Interviewer: The target is 6-carboxy-5,6,7,8-tetrahydropterin synthase from Actinomycetes: MHSITVRHNFETAHRLPHLPGKCESLHGHSWWAAVTLCASELPEDKVVVDFGTVKRLLRGWIDHHLDHGVLLGDGDPLVPVLADHGKVFVMAGWPTVEAVAELLGEVAGKLLSGILDTDEVHVAEVTVTETHLNQAMWRPPATPVPEAGP

The starting design is a 93-residue minibinder: MILSNKSKEEAIKILEEVKKKPKYMVEVLMRVMGVEVYMPVTPDEILKLFKKGYSVKEALEYFKKKMLRRHGRLVEGQKNIEFTLYIYDVDKN

This is the structural model for those sequences.
């Protein structure tokens, strides 16, 4: 089993208006994302998993959609207010650190599928750090597969 | 580039080329109330629908339904919601 971790940082504002306290106001962070890709087993003469390509594409996606922008939940009244005033990325739920980790896992998984014809390489984990104090980790849901025999 | 305004034959050619050149991202874009909302998809997801006999319009409808389900709060009660499938070069940001 082989794994690599792609790391990227971005500067993005967000808010969590569904929670009382400091997070209700729009505020910015430096964010760190670490996305771990795993290869289960590849035949020895299958050479090319270009993790450098996944790294470039993931970083490019983050720079395109998130960096120097604002993350808003799709129920946030600021969505239509800010749409014409900067880079806004709209999430299906509230933009918690956990939700951002899940989002990046989805993006990485889609990028990986676009490069490979096999499911032998997958996203194993996404860790997102909001400032140096808050971290969340996401892992893809396991699909149970009955094992043959004892 | 907008994929959802192409013929099926042209869309297939584009997606096969995009698969070979790992610098492109394919996304569903929903435009509602002047807001742009994105959902990533893969060339293979689209190509699989074409192999099942979907037209380009039917494939877009498939992803539209997923997008509407994902963003139910945003789209509730809204009219004039537009959907496109588009491709962009992530290296040109």

Where does it sit?

Designer: Against target helices bearing L57, W61, H65, K110 and L111, and across to the target's V90 strand and D74 loop. Every structure and shift in binding here comes from computation, not measurement. Each round is compared with the baseline, the best design so far.

Interviewer: Does the binder attach better after P22K and E27H?

Designer: No, it is predicted to attach about as before. In a binder loop, K22 keeps proline's contact with target I115 but loses T53. On the first strand, H27 keeps the hydrogen bond to target W61 but loses H65. New packing elsewhere, including binder M33 against target P80, may compensate. The baseline stays.

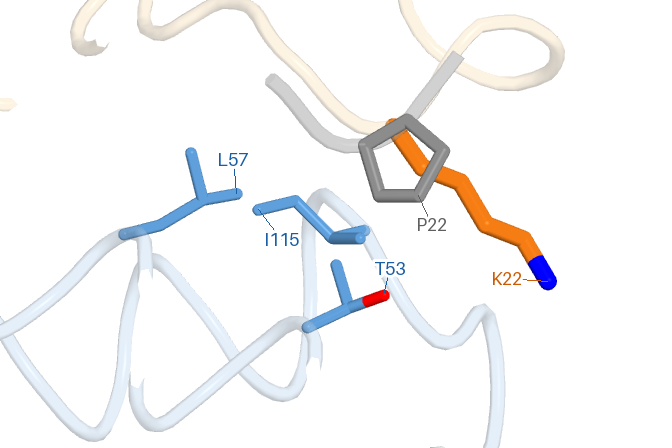
P22K near target T53, L57 and I115, with the old side chain gray, the new one orange and target residues blue. Dashes in these pictures mark polar contacts in a single prediction; some don't hold up in repeat predictions, and the text doesn't count them.

Interviewer: How would you categorise D44E with L74A?

Designer: Affinity-reducing, by prediction. Binder D44, on the second helix, sits near the like-charged target D117, whereas E44 only grazes target S113. Binder loop residue 74 still meets target D74, with a smaller side chain. Neither change can be blamed alone.

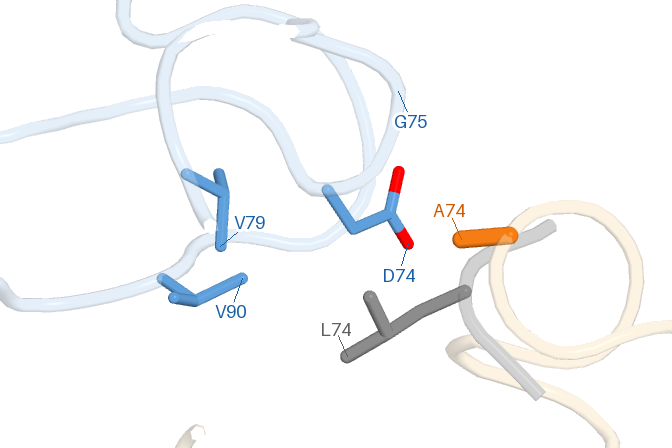
L74A beside target D74, G75, V79 and V90.

Interviewer: Gain, loss or no change from V35F?

Designer: A predicted loss. Valine on the binder's second strand rests against target V79 and A83, and phenylalanine adds P80. The ring may be too bulky to sit comfortably against that helix.

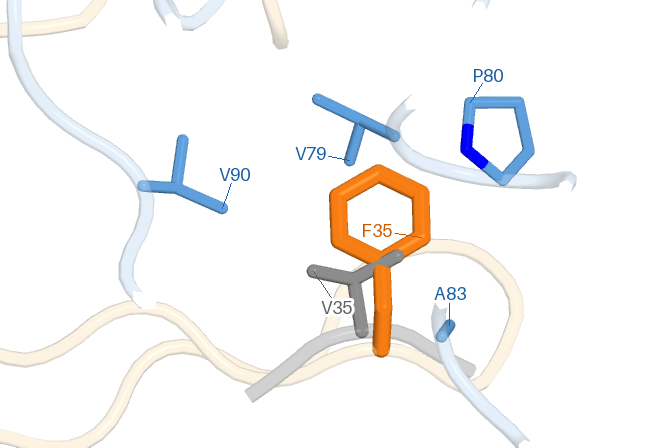
V35F with target V79, P80, A83 and V90.

Interviewer: Does L74N strengthen or weaken the complex?

Designer: It weakens the modelled complex. Leucine lies against target D74, while asparagine also hydrogen-bonds to it and reaches G75. That bond may not repay the cost of stripping water from the polar groups.

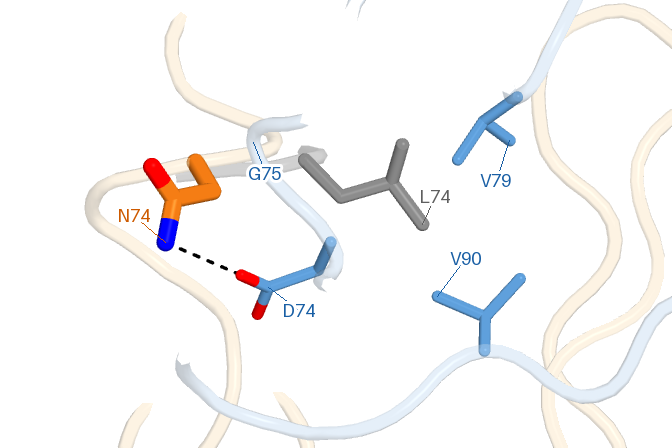
L74N near target D74, G75, V79 and V90.

Interviewer: Is attachment better after H71M?

Designer: No, it is predicted to be far poorer. This binder loop histidine hydrogen-bonds to target D74 and nestles against V90, M91 and A92. The methionine variant cannot be placed reliably, so its contacts are unknown. Plausibly the site needs histidine's combination of a compact ring and a hydrogen-bond donor.

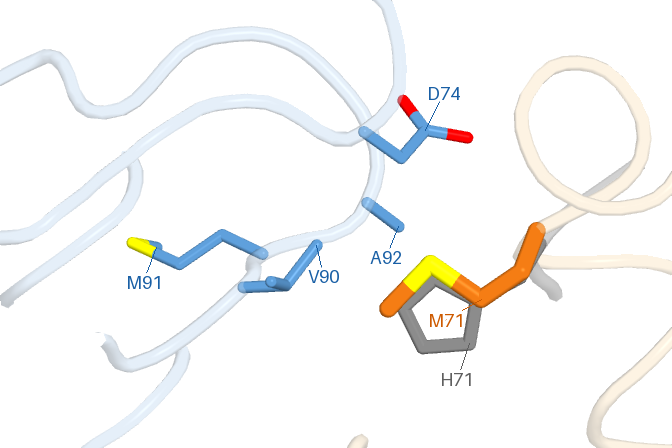
H71M with target D74, V90, M91 and A92.

Interviewer: Which category does R73W fall into?

Designer: Strongly affinity-reducing, as computed. The loop arginine only brushes target D74 and W94. Tryptophan settles against target D74 and G75, while binder P40 loses contact with target E106. Fitting the large ring may shift the binder, and it removes a positive charge near an aspartate.

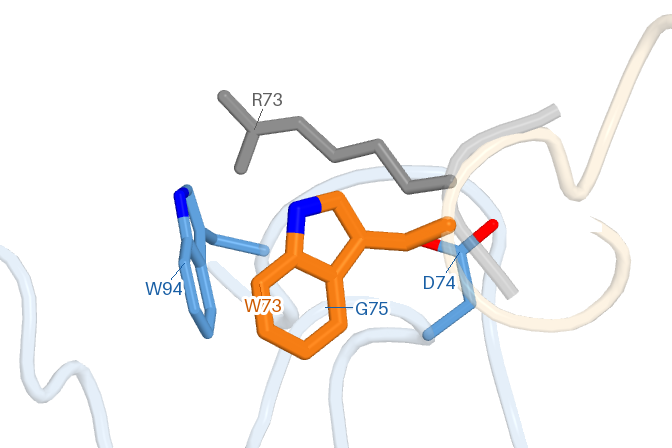
R73W beside target D74, G75 and W94.

Interviewer: Is M25R with Y86H a gain, a loss or neither?

Designer: A large predicted loss, with no dependable bound arrangement. Binder M25 lies against the target's hydrophobic W61 and L111, whereas binder Y86 has no lasting target contact. Burying a charge at 25 is the likelier cause, though Y86H could affect the binder's fold.

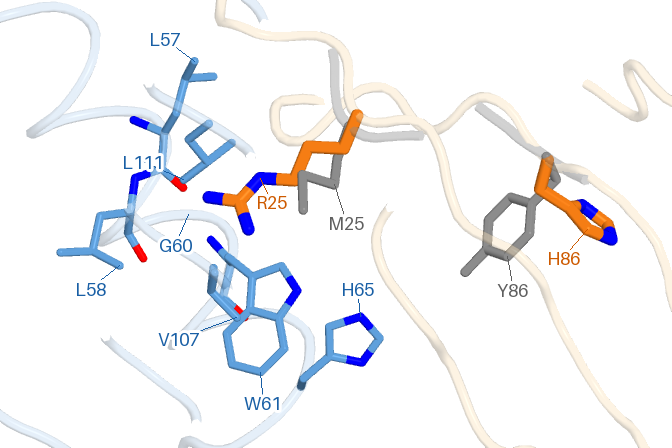
M25R and Y86H, overlaid on the earlier design's pose, with target residues including L57, W61, V107 and L111.

Interviewer: Is the complex stronger or weaker with R70N?

Designer: Weaker, in the prediction. From the binder's third helix, arginine forms a salt bridge with target E106 and leans on A92. Asparagine merely skims target D74 and A92, and the bridge goes. Binder P40 also loses target E106, and binder H71 loses target M91, so the cost may be spread around.

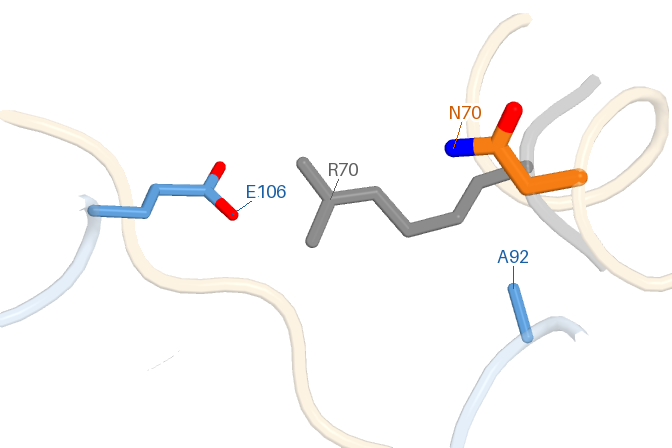
R70N near target A92 and E106.

Interviewer: Does V37I make the binder attach better?

Designer: No, it is expected to attach less well. Both side chains reach from the second strand to target V90, so the contacts don't explain it. The starting design remains the baseline.

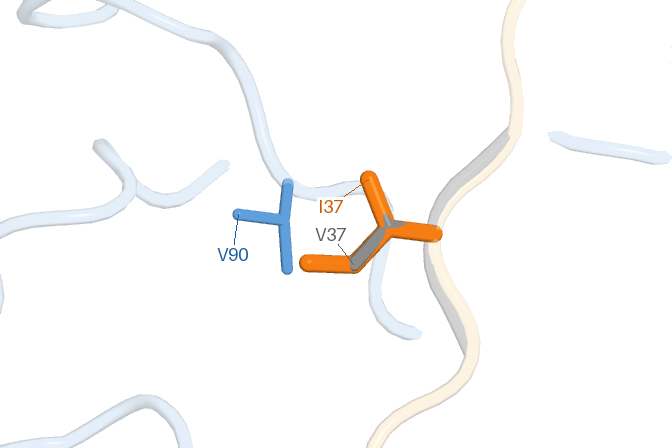
V37I beside target V90.

Interviewer: How do you classify T42S?

Designer: As affinity-enhancing in the model. The loop threonine touches target K110. Serine keeps that and adds packing and a hydrogen bond with target S113. Binder P43 and E45 also gain packing against target G114 and K110, respectively. Dropping a methyl group may let the loop settle closer. T42S joins the baseline.

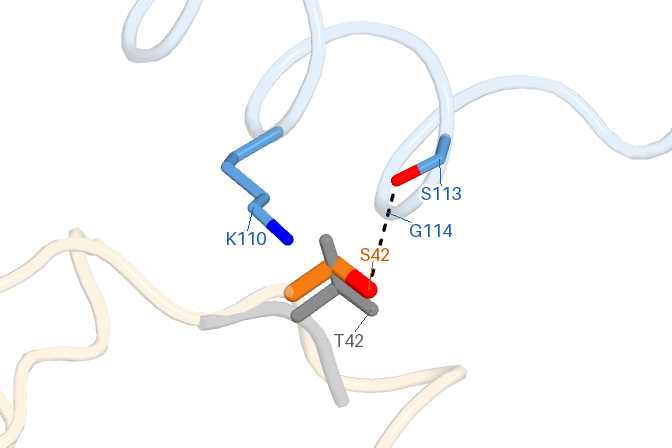
T42S with target K110, S113 and G114.

Interviewer: Gain, loss or no change from M25I and D44N?

Designer: A computed gain. Isoleucine keeps methionine's contacts with target W61 and L111 and adds L57. Binder D44 scarcely reaches target S113 and L116, but the neutral N44, whose amide can donate hydrogen bonds, bonds to their backbone. Either change could be responsible, and the gain comes despite lost contacts at binder P22 and V35. Both are carried forward.

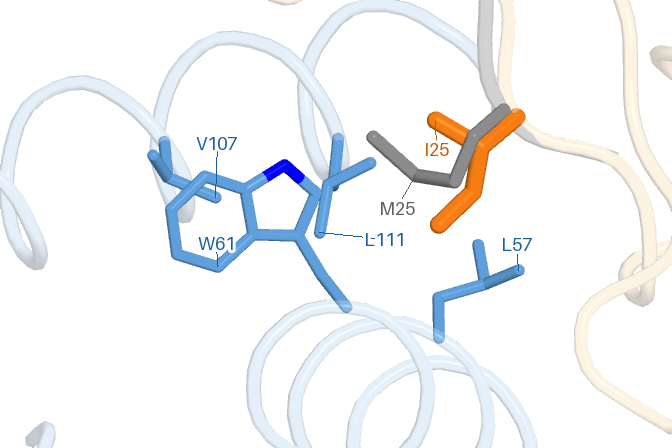
M25I among target L57, W61, V107 and L111.

Interviewer: Does P40Y strengthen or weaken the complex?

Designer: It is predicted to weaken it greatly. Proline on the second strand sits against target V107 and K110. Tyrosine trades V107 for target L111, which binder I25 then loses. The ring seems to crowd out its neighbour.

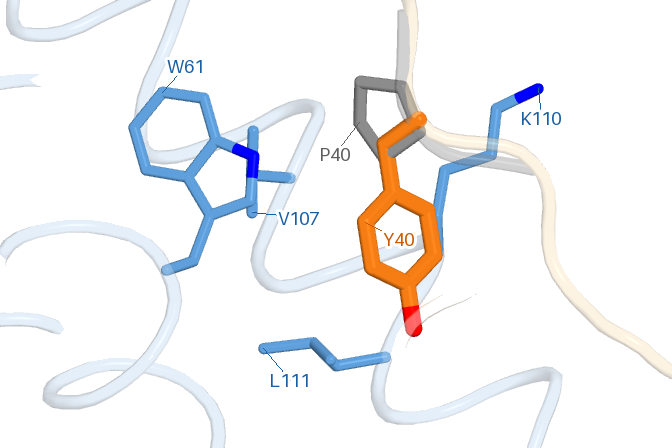
P40Y with target W61, V107, K110 and L111.

Interviewer: Does the binder hold on better with R70V?

Designer: No, predicted binding is about the same, so the baseline keeps arginine. Valine gives up the salt bridge to target E106 and only grazes D74 and A92. Asparagine does likewise yet fares worse, so the bridge alone cannot explain both results. The different baseline may matter, as may the surrounding contacts that survive with valine.

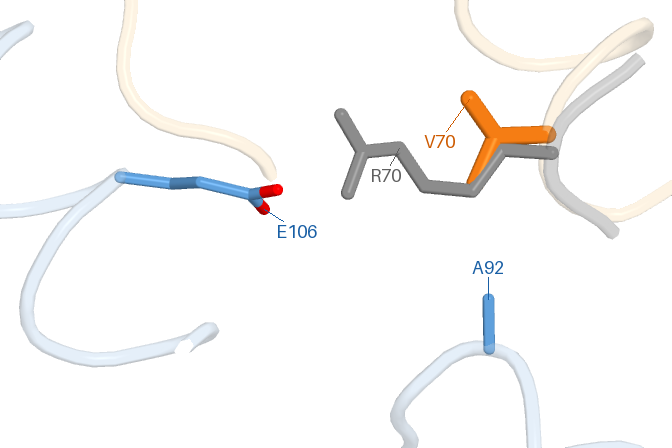
R70V near target A92 and E106.

Interviewer: What is the category for V37L with H71W?

Designer: Sharply affinity-reducing, by prediction. L37 still meets target V90. W71 touches target D74 and A92 but loses histidine's hydrogen bond to D74 and its contact with M91. Binder R73 gains a salt bridge to target D74, without rescuing the design. H71M suggests position 71 matters here, but leucine may contribute too.

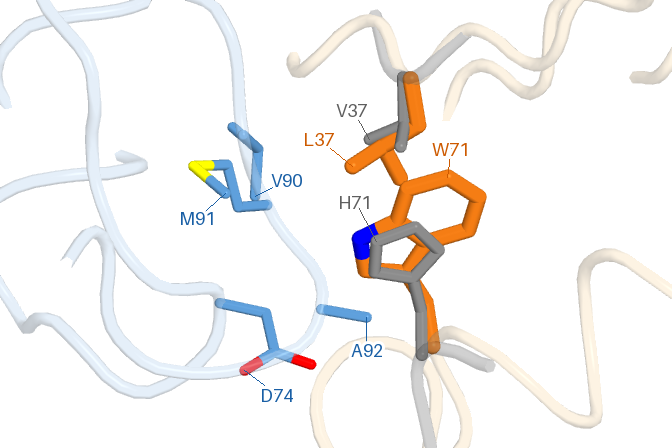
H71W and V37L with target D74, V90, M91 and A92.

Interviewer: Does P40V bring a gain, a loss or no change?

Designer: A predicted gain, and it is kept. Valine retains proline's contacts with target V107 and K110 and adds W61, although binder H71 loses some packing against target D74. A small branched side chain suits a strand and probably fills this hydrophobic space without tyrosine's crowding.

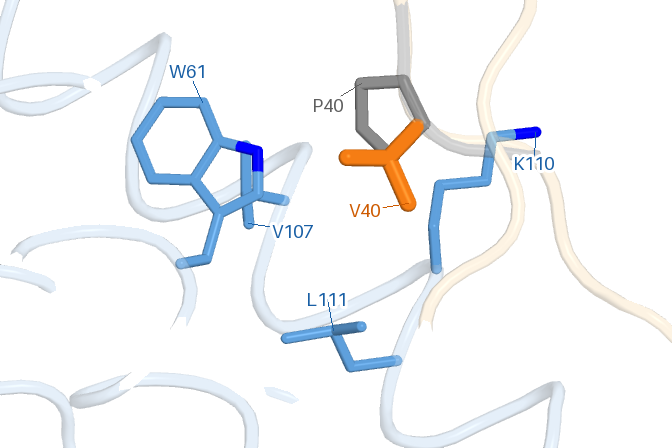
P40V among target W61, V107, K110 and L111.

Interviewer: Which design ranks best overall?

Designer: The one carrying M25I, P40V, T42S and D44N. It is predicted to bind far better than the start, with a confidently modelled interface: MILSNKSKEEAIKILEEVKKKPKYIVEVLMRVMGVEVYMVVSPNEILKLFKKGYSVKEALEYFKKKMLRRHGRLVEGQKNIEFTLYIYDVDKN

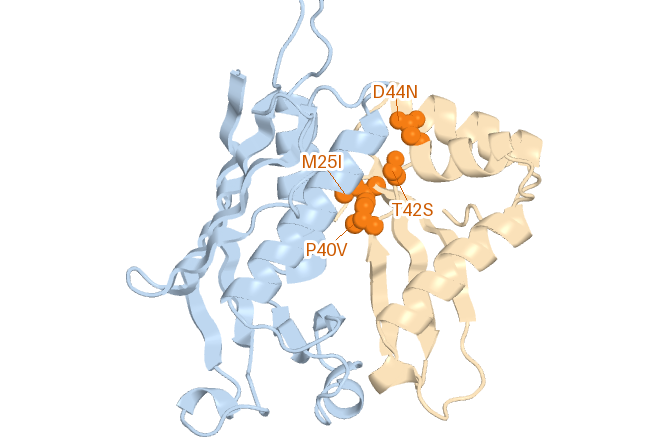
The final complex, with the target pale blue, the binder pale orange and side chains that differ from the start as orange spheres.

Interviewer: What does this target want from a binder?

Designer: The predictions favor moderately sized hydrophobic side chains on the target's L57, W61, V107 and L111 patch, supplied by binder I25 and V40. Alongside, they favor small, neutral hydrogen-bonding residues, binder S42 and N44, against target S113, G114 and L116. The evidence for I25 and N44 comes only as a pair.

Around target D74 and V90, they favor keeping binder H71, valines at 35 and 37, and leucine at 74. Binder E45, R70 and R73 form salt bridges with target K110, E106 and D74, respectively, though position 70 tolerates valine.

They disfavor large aromatic rings at binder positions 35, 40 and 73, asparagine at 70 or 74, replacing H71, and probably a charge at 25. Extra contacts alone do not ensure better predicted binding, so aim for side chains that fit the space and leave their neighbours room.